Interviewer: The target is a YkyB-like protein from Bacillota, possibly a single domain of it: MRYLKQNELDLASRYLFLSMAITVIRQDRKHMEQGKFKIKEPYMEMLGKMELEARKERRELRKQMDQMKLQVVESGRNDSFTSFLFLAHGYEEKRNYFNPAIRKKVENILFELMRRSQRSVQHDDQQPKVSNGNGPQE

The starting minibinder is: MSKKERKVDKKIIKLAKKAIKPAKKKLKYVKKNGDPKSKRDREKIWDLESKISAAEETVAYLKEELK

Predicted structure:
């Protein structure tokens, strides 16, 4: 099939933008570690938890993509547009994205990860400042 | 929708129009001066049309969101 099915496009697109979010988080952690903050530990811990959540989801997405023999790679970029090549079962599909839209998609994922990390902390009790009463809460 | 979010969306629409205009101009040039039998020229046209469509899709989405 020359065209991706909608579920294949959705899966590969999620993997792609989540991977960009992970890169952004790692860069921000590096910059924040080097930056002049009076107190940075809460921010570093939040970013760390966000990266952990994102890598867990990406691992699952990678597993699904491998089963479908699905890949996505960047094939070109300029100031306004970025091109990606989607590979499925030996077929190729090029898609162009408008760069500000990519940024908005990645930003939305970062907000999502932040919200999920708050729920995961409460559920798994891995809070950075957990008192004795905040052991495993479920 | 917050006032800050509306401002960002309006800025993105402006950026899209700024990118669409030169891309449409280049598309018109390639369509006029290109060789329709050339695979390279046909792929260039397709690539430009795809980029314009991506930016126009973003504009349409954001305008609907701003209603």
């Amino acid at each position: 099939m020359r065209y991706l099915k909608q579920n294949e496009l959705d899966l590969a697109s999620r993997y792609l933008f989540l991977s960009m979010a992970i890169t952004v988080i790692r860069q921000d952690r590096k910059h924040m570690e080097q930056g002049k903050f009076k107190i940075k530990e809460p921010y570093m811990e939040m970013l760390g938890k966000m990266e952990l959540e994102a890598r867990k989801e990406r691992r699952e997405l990678r597993k699904q993509m491998d089963q479908m023999k699905l890949q996505v790679v960047e094939s070109g970029r300029n100031d306004s547009f970025t091109s990606f090549l989607f590979l499925a079962h030996g077929y190729e599909e090029k898609r162009n994205y408008f760069n500000p839209a990519i940024r908005k998609k990645v930003e939305n994922i970062l907000f999502e990860l932040m919200r999920r990390s708050q729920r995961s902390v409460q559920h798994d009790d891995q809070q950075p400042k957990v008192s004795n009463g905040n052991g495993p809460q479920e | 929708m917050s006032k800050k979010e509306r401002k960002v969306d309006k800025k993105i629409i402006k950026l899209a129009k700024k990118a669409i205009k030169p891309a449409k101009k280049k598309l018109k040039y390639v369509k006029k001066n290109g060789d329709p039998k050339s695979k390279r020229d046909r792929e260039k046209i397709w690539d430009l049309e795809s980029k314009i469509s991506a930016a126009e899709e973003t504009v349409a989405y954001l305008k609907e969101e701003l209603k």

Designer: All structures and outcomes here are predictions from a structural model, plausible but never measured.

Interviewer: What happens with Val8→Arg + Asp9→Ala + Ala54→Val in the binder?

Designer: Val8, in the first helix, has no steady contact, while Asp9 forms a salt bridge with target Lys104. Ala54, in the second helix, grazes target Asn96, Tyr97 and Phe98. Predicted affinity falls sharply. The model cannot place this variant reliably, so contacts offer no explanation, and we keep the starting design as the parent sequence.

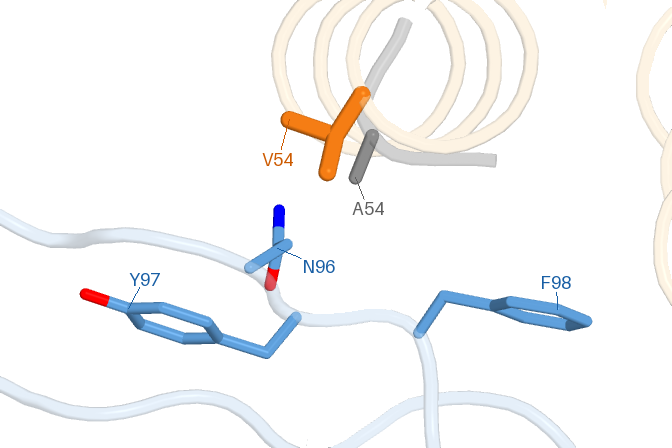
Ala54→Val laid onto the parent's pose by target Asn96, Tyr97 and Phe98, with the old side chain gray, the new one orange and target residues blue. The close-ups each come from a single predicted structure, whose polar contacts are dashed; some don't hold up in repeat predictions, and the text doesn't count them.

Interviewer: And Lys44→Arg?

Designer: Lys44, in the binder's second helix, makes no lasting contact. Predicted affinity is essentially unchanged. Arginine keeps the charge and also stays clear of the target. The mutation is not kept.

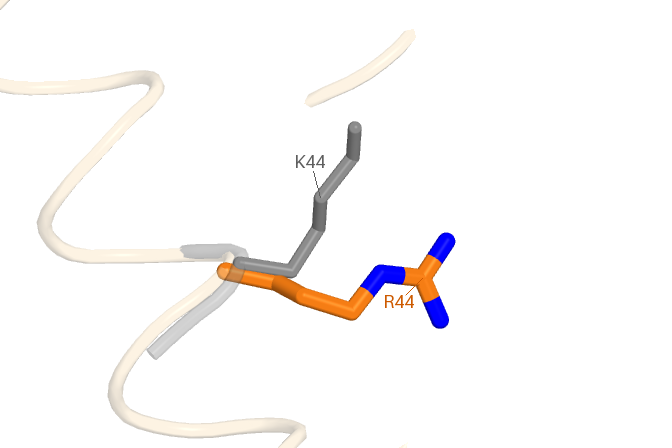
Lys44→Arg, with no target residue close enough to draw.

Interviewer: What about Lys7→Arg, in the first helix?

Designer: Binder Lys7 also lacks a steady partner. The variant is about level by the score. Arg7 finds none either, and although binder Ile12 gains contact with target Lys104, the parent sequence stays.

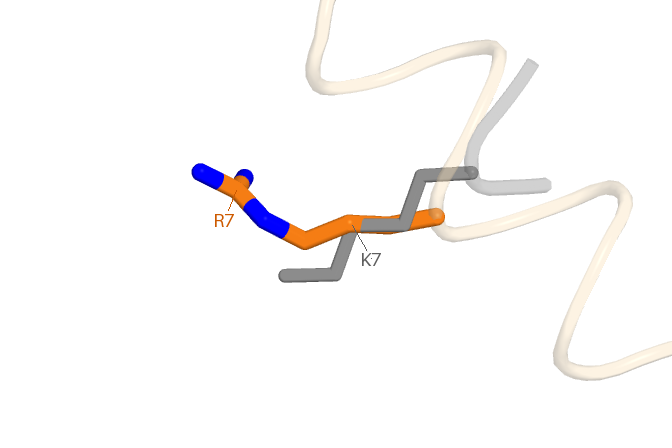
Lys7→Arg, with no target residue within drawing range.

Interviewer: How does Leu62→Tyr fare?

Designer: Leu62, in the binder's second helix, brushes target Lys104. This variant is predicted to bind far worse and is dropped. Tyrosine still only brushes that lysine, while binder Asp9 and Glu65 both lose their salt bridges to it. The bulky ring may disturb this region while offering nothing in return.

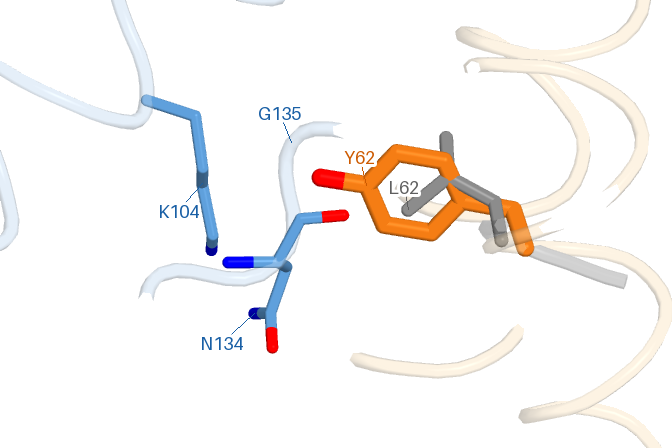
Leu62→Tyr with target Lys104, Asn134 and Gly135.

Interviewer: What about Lys51→Met + Leu62→Met + Glu65→Gln?

Designer: All lie in the binder's second helix. Lys51 rests against target Phe81 and Asn96, Leu62 skims target Lys104, and Glu65 pairs with that lysine's charge. Predicted affinity is much lower, so none is kept. Met51 retains the same partners and Met62 settles against Lys104, but neutral Gln65 loses the salt bridge. That loss may contribute, though the three effects cannot be separated.

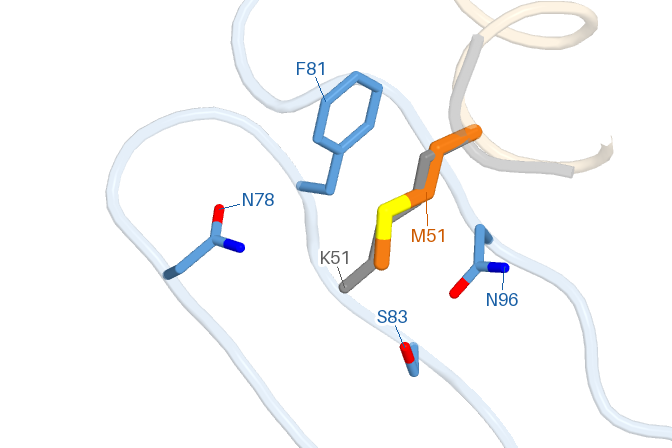
Lys51→Met with target Asn78, Phe81, Ser83 and Asn96.

Interviewer: And Val8→Arg + Asp9→Ala + Leu48→Tyr?

Designer: Of these binder residues, only Asp9 has a steady partner, target Lys104; Leu48 sits in the second helix. Predicted affinity rises, and this becomes the parent sequence. Arg8 forms a salt bridge with target Glu107, Ala9 and Tyr48 make no lasting contact, and binder Glu65 also lets go of Lys104. The new charge pair may compensate for the lost ones. Still, the same mutations at 8 and 9 fared badly alongside Val54, so context matters and no single mutation earns the credit.

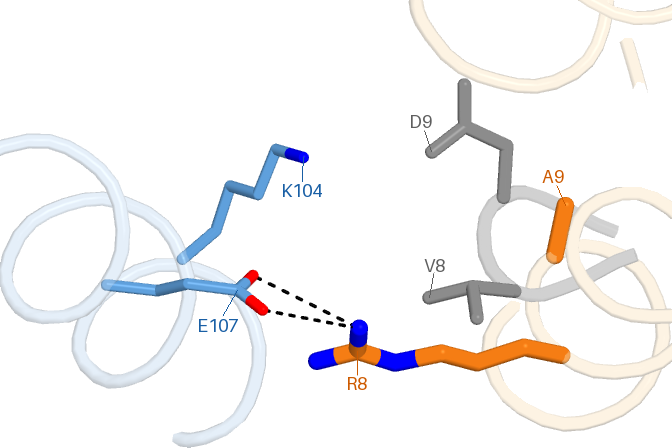
Val8→Arg and Asp9→Ala with target Lys104 and Glu107.

Interviewer: What does Ala23→Val do?

Designer: Ala23, in the binder's first helix, has no steady contact. The variant is superior by the score, and Val23 joins the parent sequence. It lightly touches target Phe81. The larger nonpolar side chain plausibly extends the hydrophobic surface around that ring, though the contact is marginal.

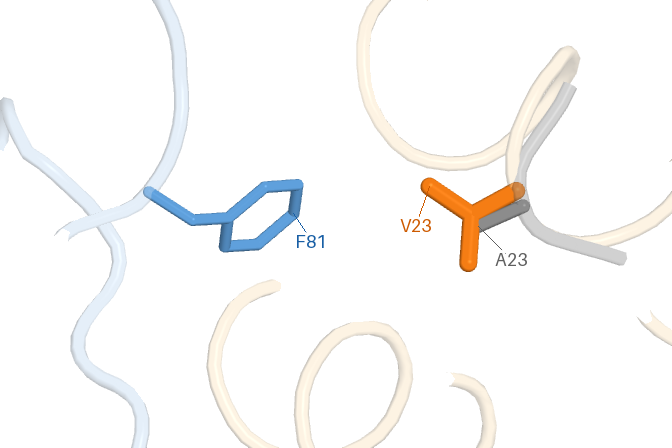
Ala23→Val beside target Phe81.

Interviewer: How about Lys4→Ala + Pro22→Ala + Ala54→Val?

Designer: Lys4 and Pro22, in the binder's first helix, have no steady partners, while Ala54 now lies against target Tyr97. Predicted affinity decreases steeply, and the variant is discarded. Yet Val54 contacts target Phe81, Asn96 and Tyr97, binder Val23 sits more firmly on Phe81, and neither new alanine engages the target. The contacts don't explain the drop.

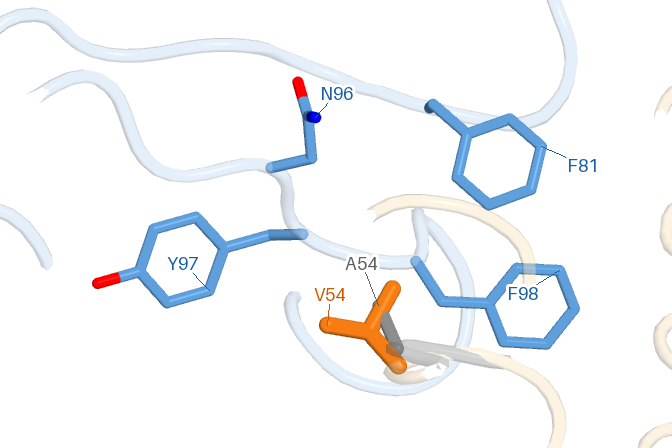
Ala54→Val in this combination, with target Phe81, Asn96, Tyr97 and Phe98.

Interviewer: And Ala54→Val alone?

Designer: Starting from binder Ala54 against target Tyr97, predicted affinity holds about steady. Valine again adds target Phe81 and Asn96, so it appears to fit without helping, and alanine stays. The preceding drop therefore probably involves the mutations at 4 or 22, alone or in combination with valine.

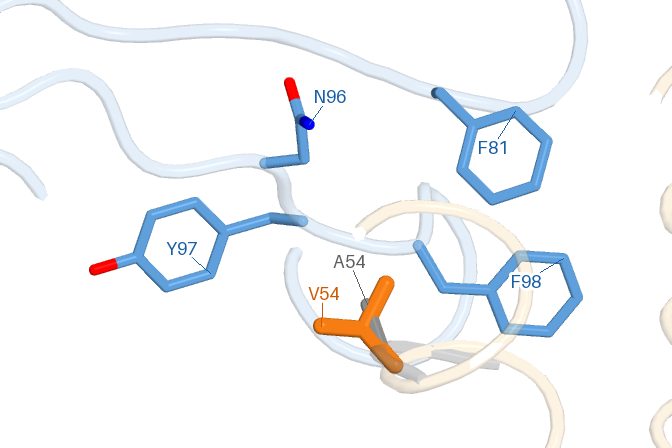
Ala54→Val alone, with target Phe81, Asn96, Tyr97 and Phe98.

Interviewer: What about Ser2→Thr + Lys10→Arg + Ala54→Val?

Designer: Binder Ser2, in the opening loop, and Lys10, in the first helix, lack steady contacts; Ala54 meets target Tyr97. The variant is predicted to bind about as well as the parent sequence, which we retain. Val54 has the same partners as before, and the two conservative replacements stay off the interface, probably explaining their lack of effect.

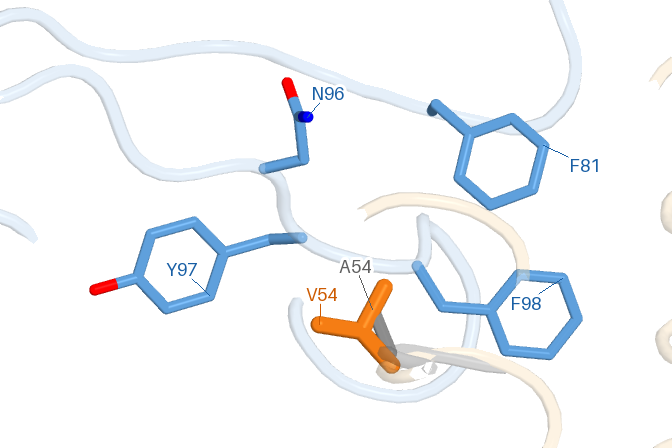
Ala54→Val in this variant, beside target Phe81, Asn96, Tyr97 and Phe98.

Interviewer: How does Leu15→Phe + Ala16→Val + Ala54→Asn turn out?

Designer: In the binder's first helix, Leu15 grazes target Phe98 and Ala16 sits snugly against it. Ala54 contacts target Tyr97. The variant is far inferior by the score and is set aside. No dependable pose emerges. Crowding at Phe98, or a polar amide among aromatic rings, could be responsible, but both are guesses.

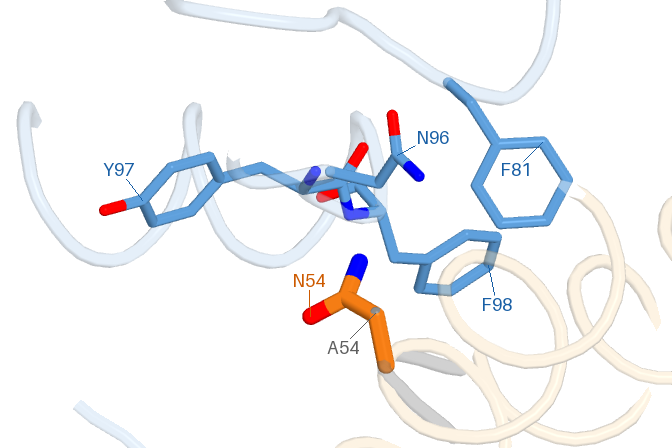
Ala54→Asn laid onto the parent's pose, with target Phe81, Asn96, Tyr97 and Phe98.

Interviewer: And Arg8→Gln + Leu15→Ile + Ala55→Leu?

Designer: Binder Arg8 pairs with target Glu107, Leu15 skims target Phe98, and Ala55, in the second helix, nestles against target Phe81 and Phe98. Predicted affinity is lower, so the parent sequence stands. Ile15 presses on Phe98 and Leu55 keeps both rings, but Gln8 only brushes target Lys104 and Glu107, and the binder shifts. Its Glu5 meets target Phe111 and comes near the like charge of Glu107. Binder Ser50 gains a hydrogen bond to the backbone of target Asn96, while binder Ala19 leaves Phe81 and binder Asp47 loses its salt bridge to target Lys94 and its backbone hydrogen bond with Asn96. Leucine may wedge the surfaces apart, and the missing positive charge may add to the cost.

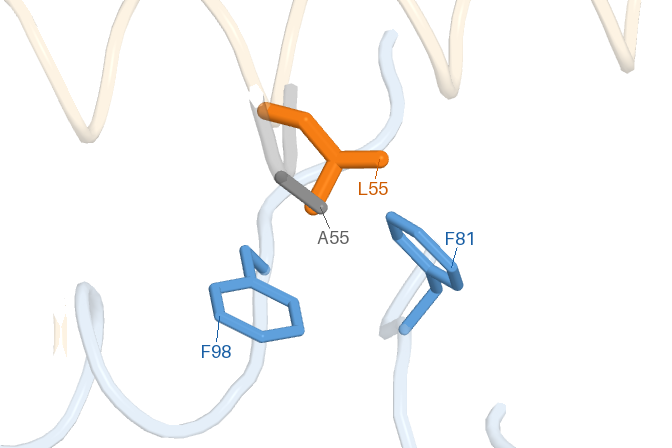
Ala55→Leu with target Phe81 and Phe98.

Interviewer: What happens with Arg8→Phe + Asp47→Ser + Ser50→Thr?

Designer: Binder Arg8 bridges to target Glu107. In the second helix, Asp47 bridges to target Lys94, and both Asp47 and Ser50 hydrogen-bond to target Asn96. Predicted affinity falls a long way, and nothing carries forward. Phe8 has no steady partner, Ser47 keeps only the backbone hydrogen bond, Thr50 still bonds to Asn96, and binder Trp46 comes off Lys94. Losing salt bridges on both helices is a likely cause.

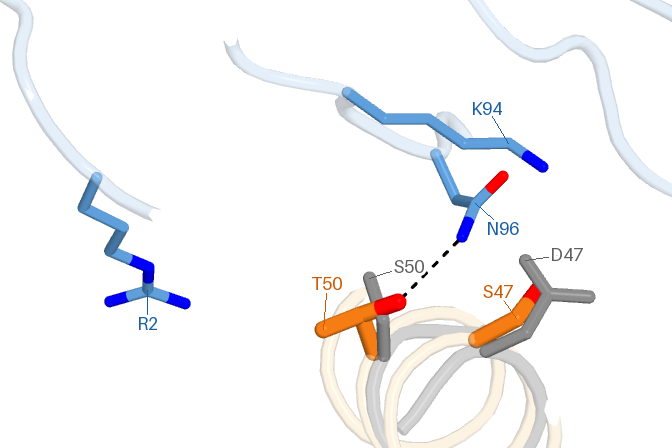
Asp47→Ser and Ser50→Thr with target Arg2, Lys94 and Asn96.

Interviewer: What about Pro22→Ala + Ser50→Asn + Ala54→Val?

Designer: Binder Pro22 has no lasting contact, Ser50 hydrogen-bonds to target Asn96, and Ala54 rests on target Tyr97. This variant is predicted to bind worse and is not adopted. Asn50 preserves the hydrogen bond, and Val54 and binder Val23 lie against target Phe81. However, position 54 leaves Tyr97, binder Trp46 leaves target Lys94, and binder Asp47 loses its backbone bond with Asn96. The longer asparagine may unsettle this cluster. Pro22→Ala also recurs in a weaker prediction, though it is never isolated.

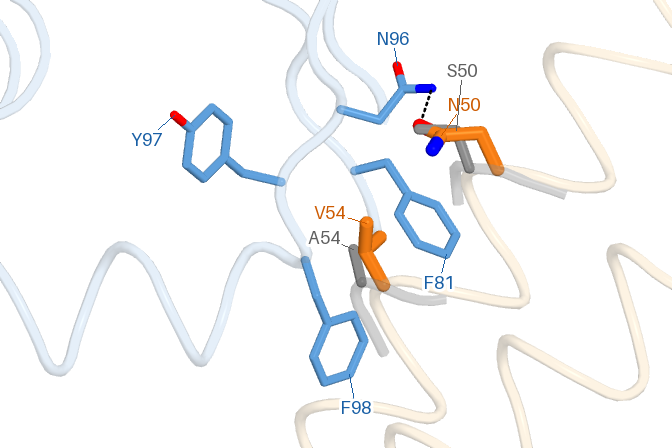
Ala54→Val and Ser50→Asn with target Phe81, Asn96, Tyr97 and Phe98.

Interviewer: And Arg8→Lys + Lys51→Gly + Ala55→Gly?

Designer: Binder Arg8 pairs with target Glu107, Lys51 covers target Phe81 and Asn96, and Ala55 touches target Phe81 and Phe98. Predicted affinity decreases greatly, so we keep the parent sequence. The model finds no trustworthy placement. Glycine removes packing surface and tends to destabilize helices, which may matter more than the charge-preserving change at 8.

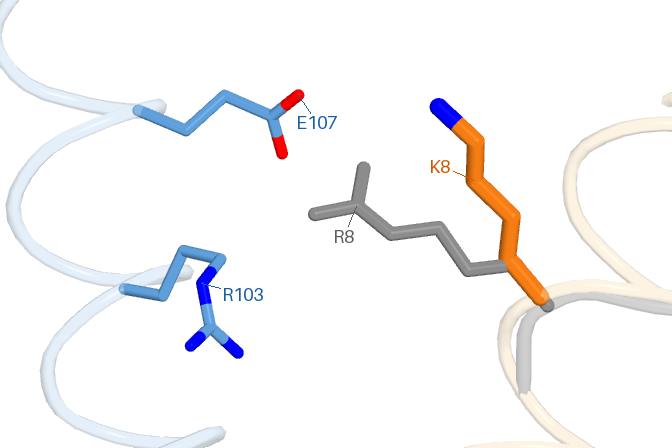
Arg8→Lys laid onto the parent's pose, with target Arg103 and Glu107.

Interviewer: How does Val59→Ile fare?

Designer: Val59, in the binder's second helix, has no steady target contact. Predicted affinity hardly changes. The slightly larger isoleucine makes none either, and valine stays.

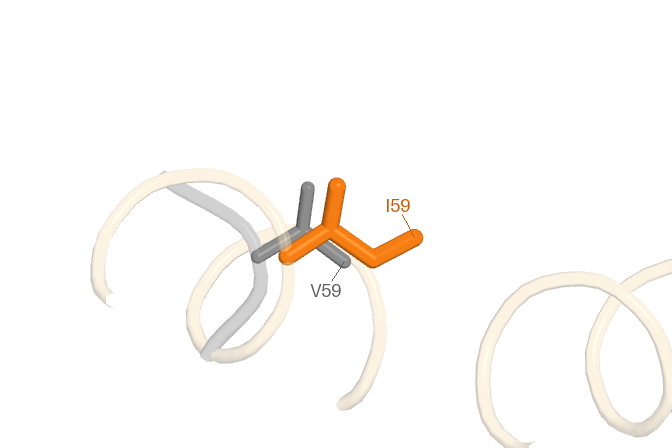
Val59→Ile, with no target residue near enough to show.

Interviewer: Which design is best overall?

Designer: The one carrying Val8→Arg + Asp9→Ala + Ala23→Val + Leu48→Tyr. It is predicted to bind better than the start, with a confidently modelled interface: MSKKERKRAKKIIKLAKKAIKPVKKKLKYVKKNGDPKSKRDREKIWDYESKISAAEETVAYLKEELK

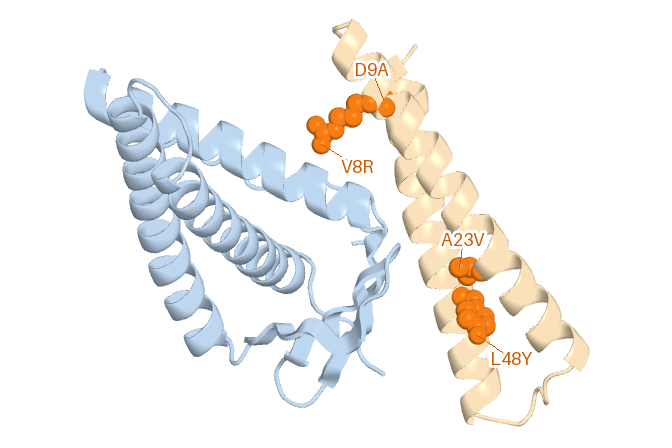
The whole final complex, with the target pale blue, the binder pale orange and side chains that differ from the start as orange spheres.

Interviewer: What does this target want from a binder?

Designer: The predictions favor compact nonpolar side chains against the target's aromatic strand residues: binder Ala16, Ala55 and Thr58 at Phe98, Ala19 and Ala55 at Phe81, and alanine or valine at 54 beside Tyr97. Valine is preferred to alanine at 23, near Phe81. Binder Lys51 lays its long side chain over target Phe81 and Asn96, and binder Ile12 supplies a hydrophobic contact to target Pro100.

Around that core, they favor matched polar partners: binder Arg8 for target Glu107, acidic Asp47 and aromatic Trp46 for target Lys94, and Asp47 with a small hydroxyl at 50 for target Asn96.

Tyrosine at binder position 62 is disfavored on its own. On the weaker evidence of combined mutations, the predictions also discourage extra bulk at 16 or 55, asparagine at 50 or 54, glycine in the contacting helix, replacing Pro22, and removing the charges at 8 and 47. Conservative changes away from the interface offer no predicted gain.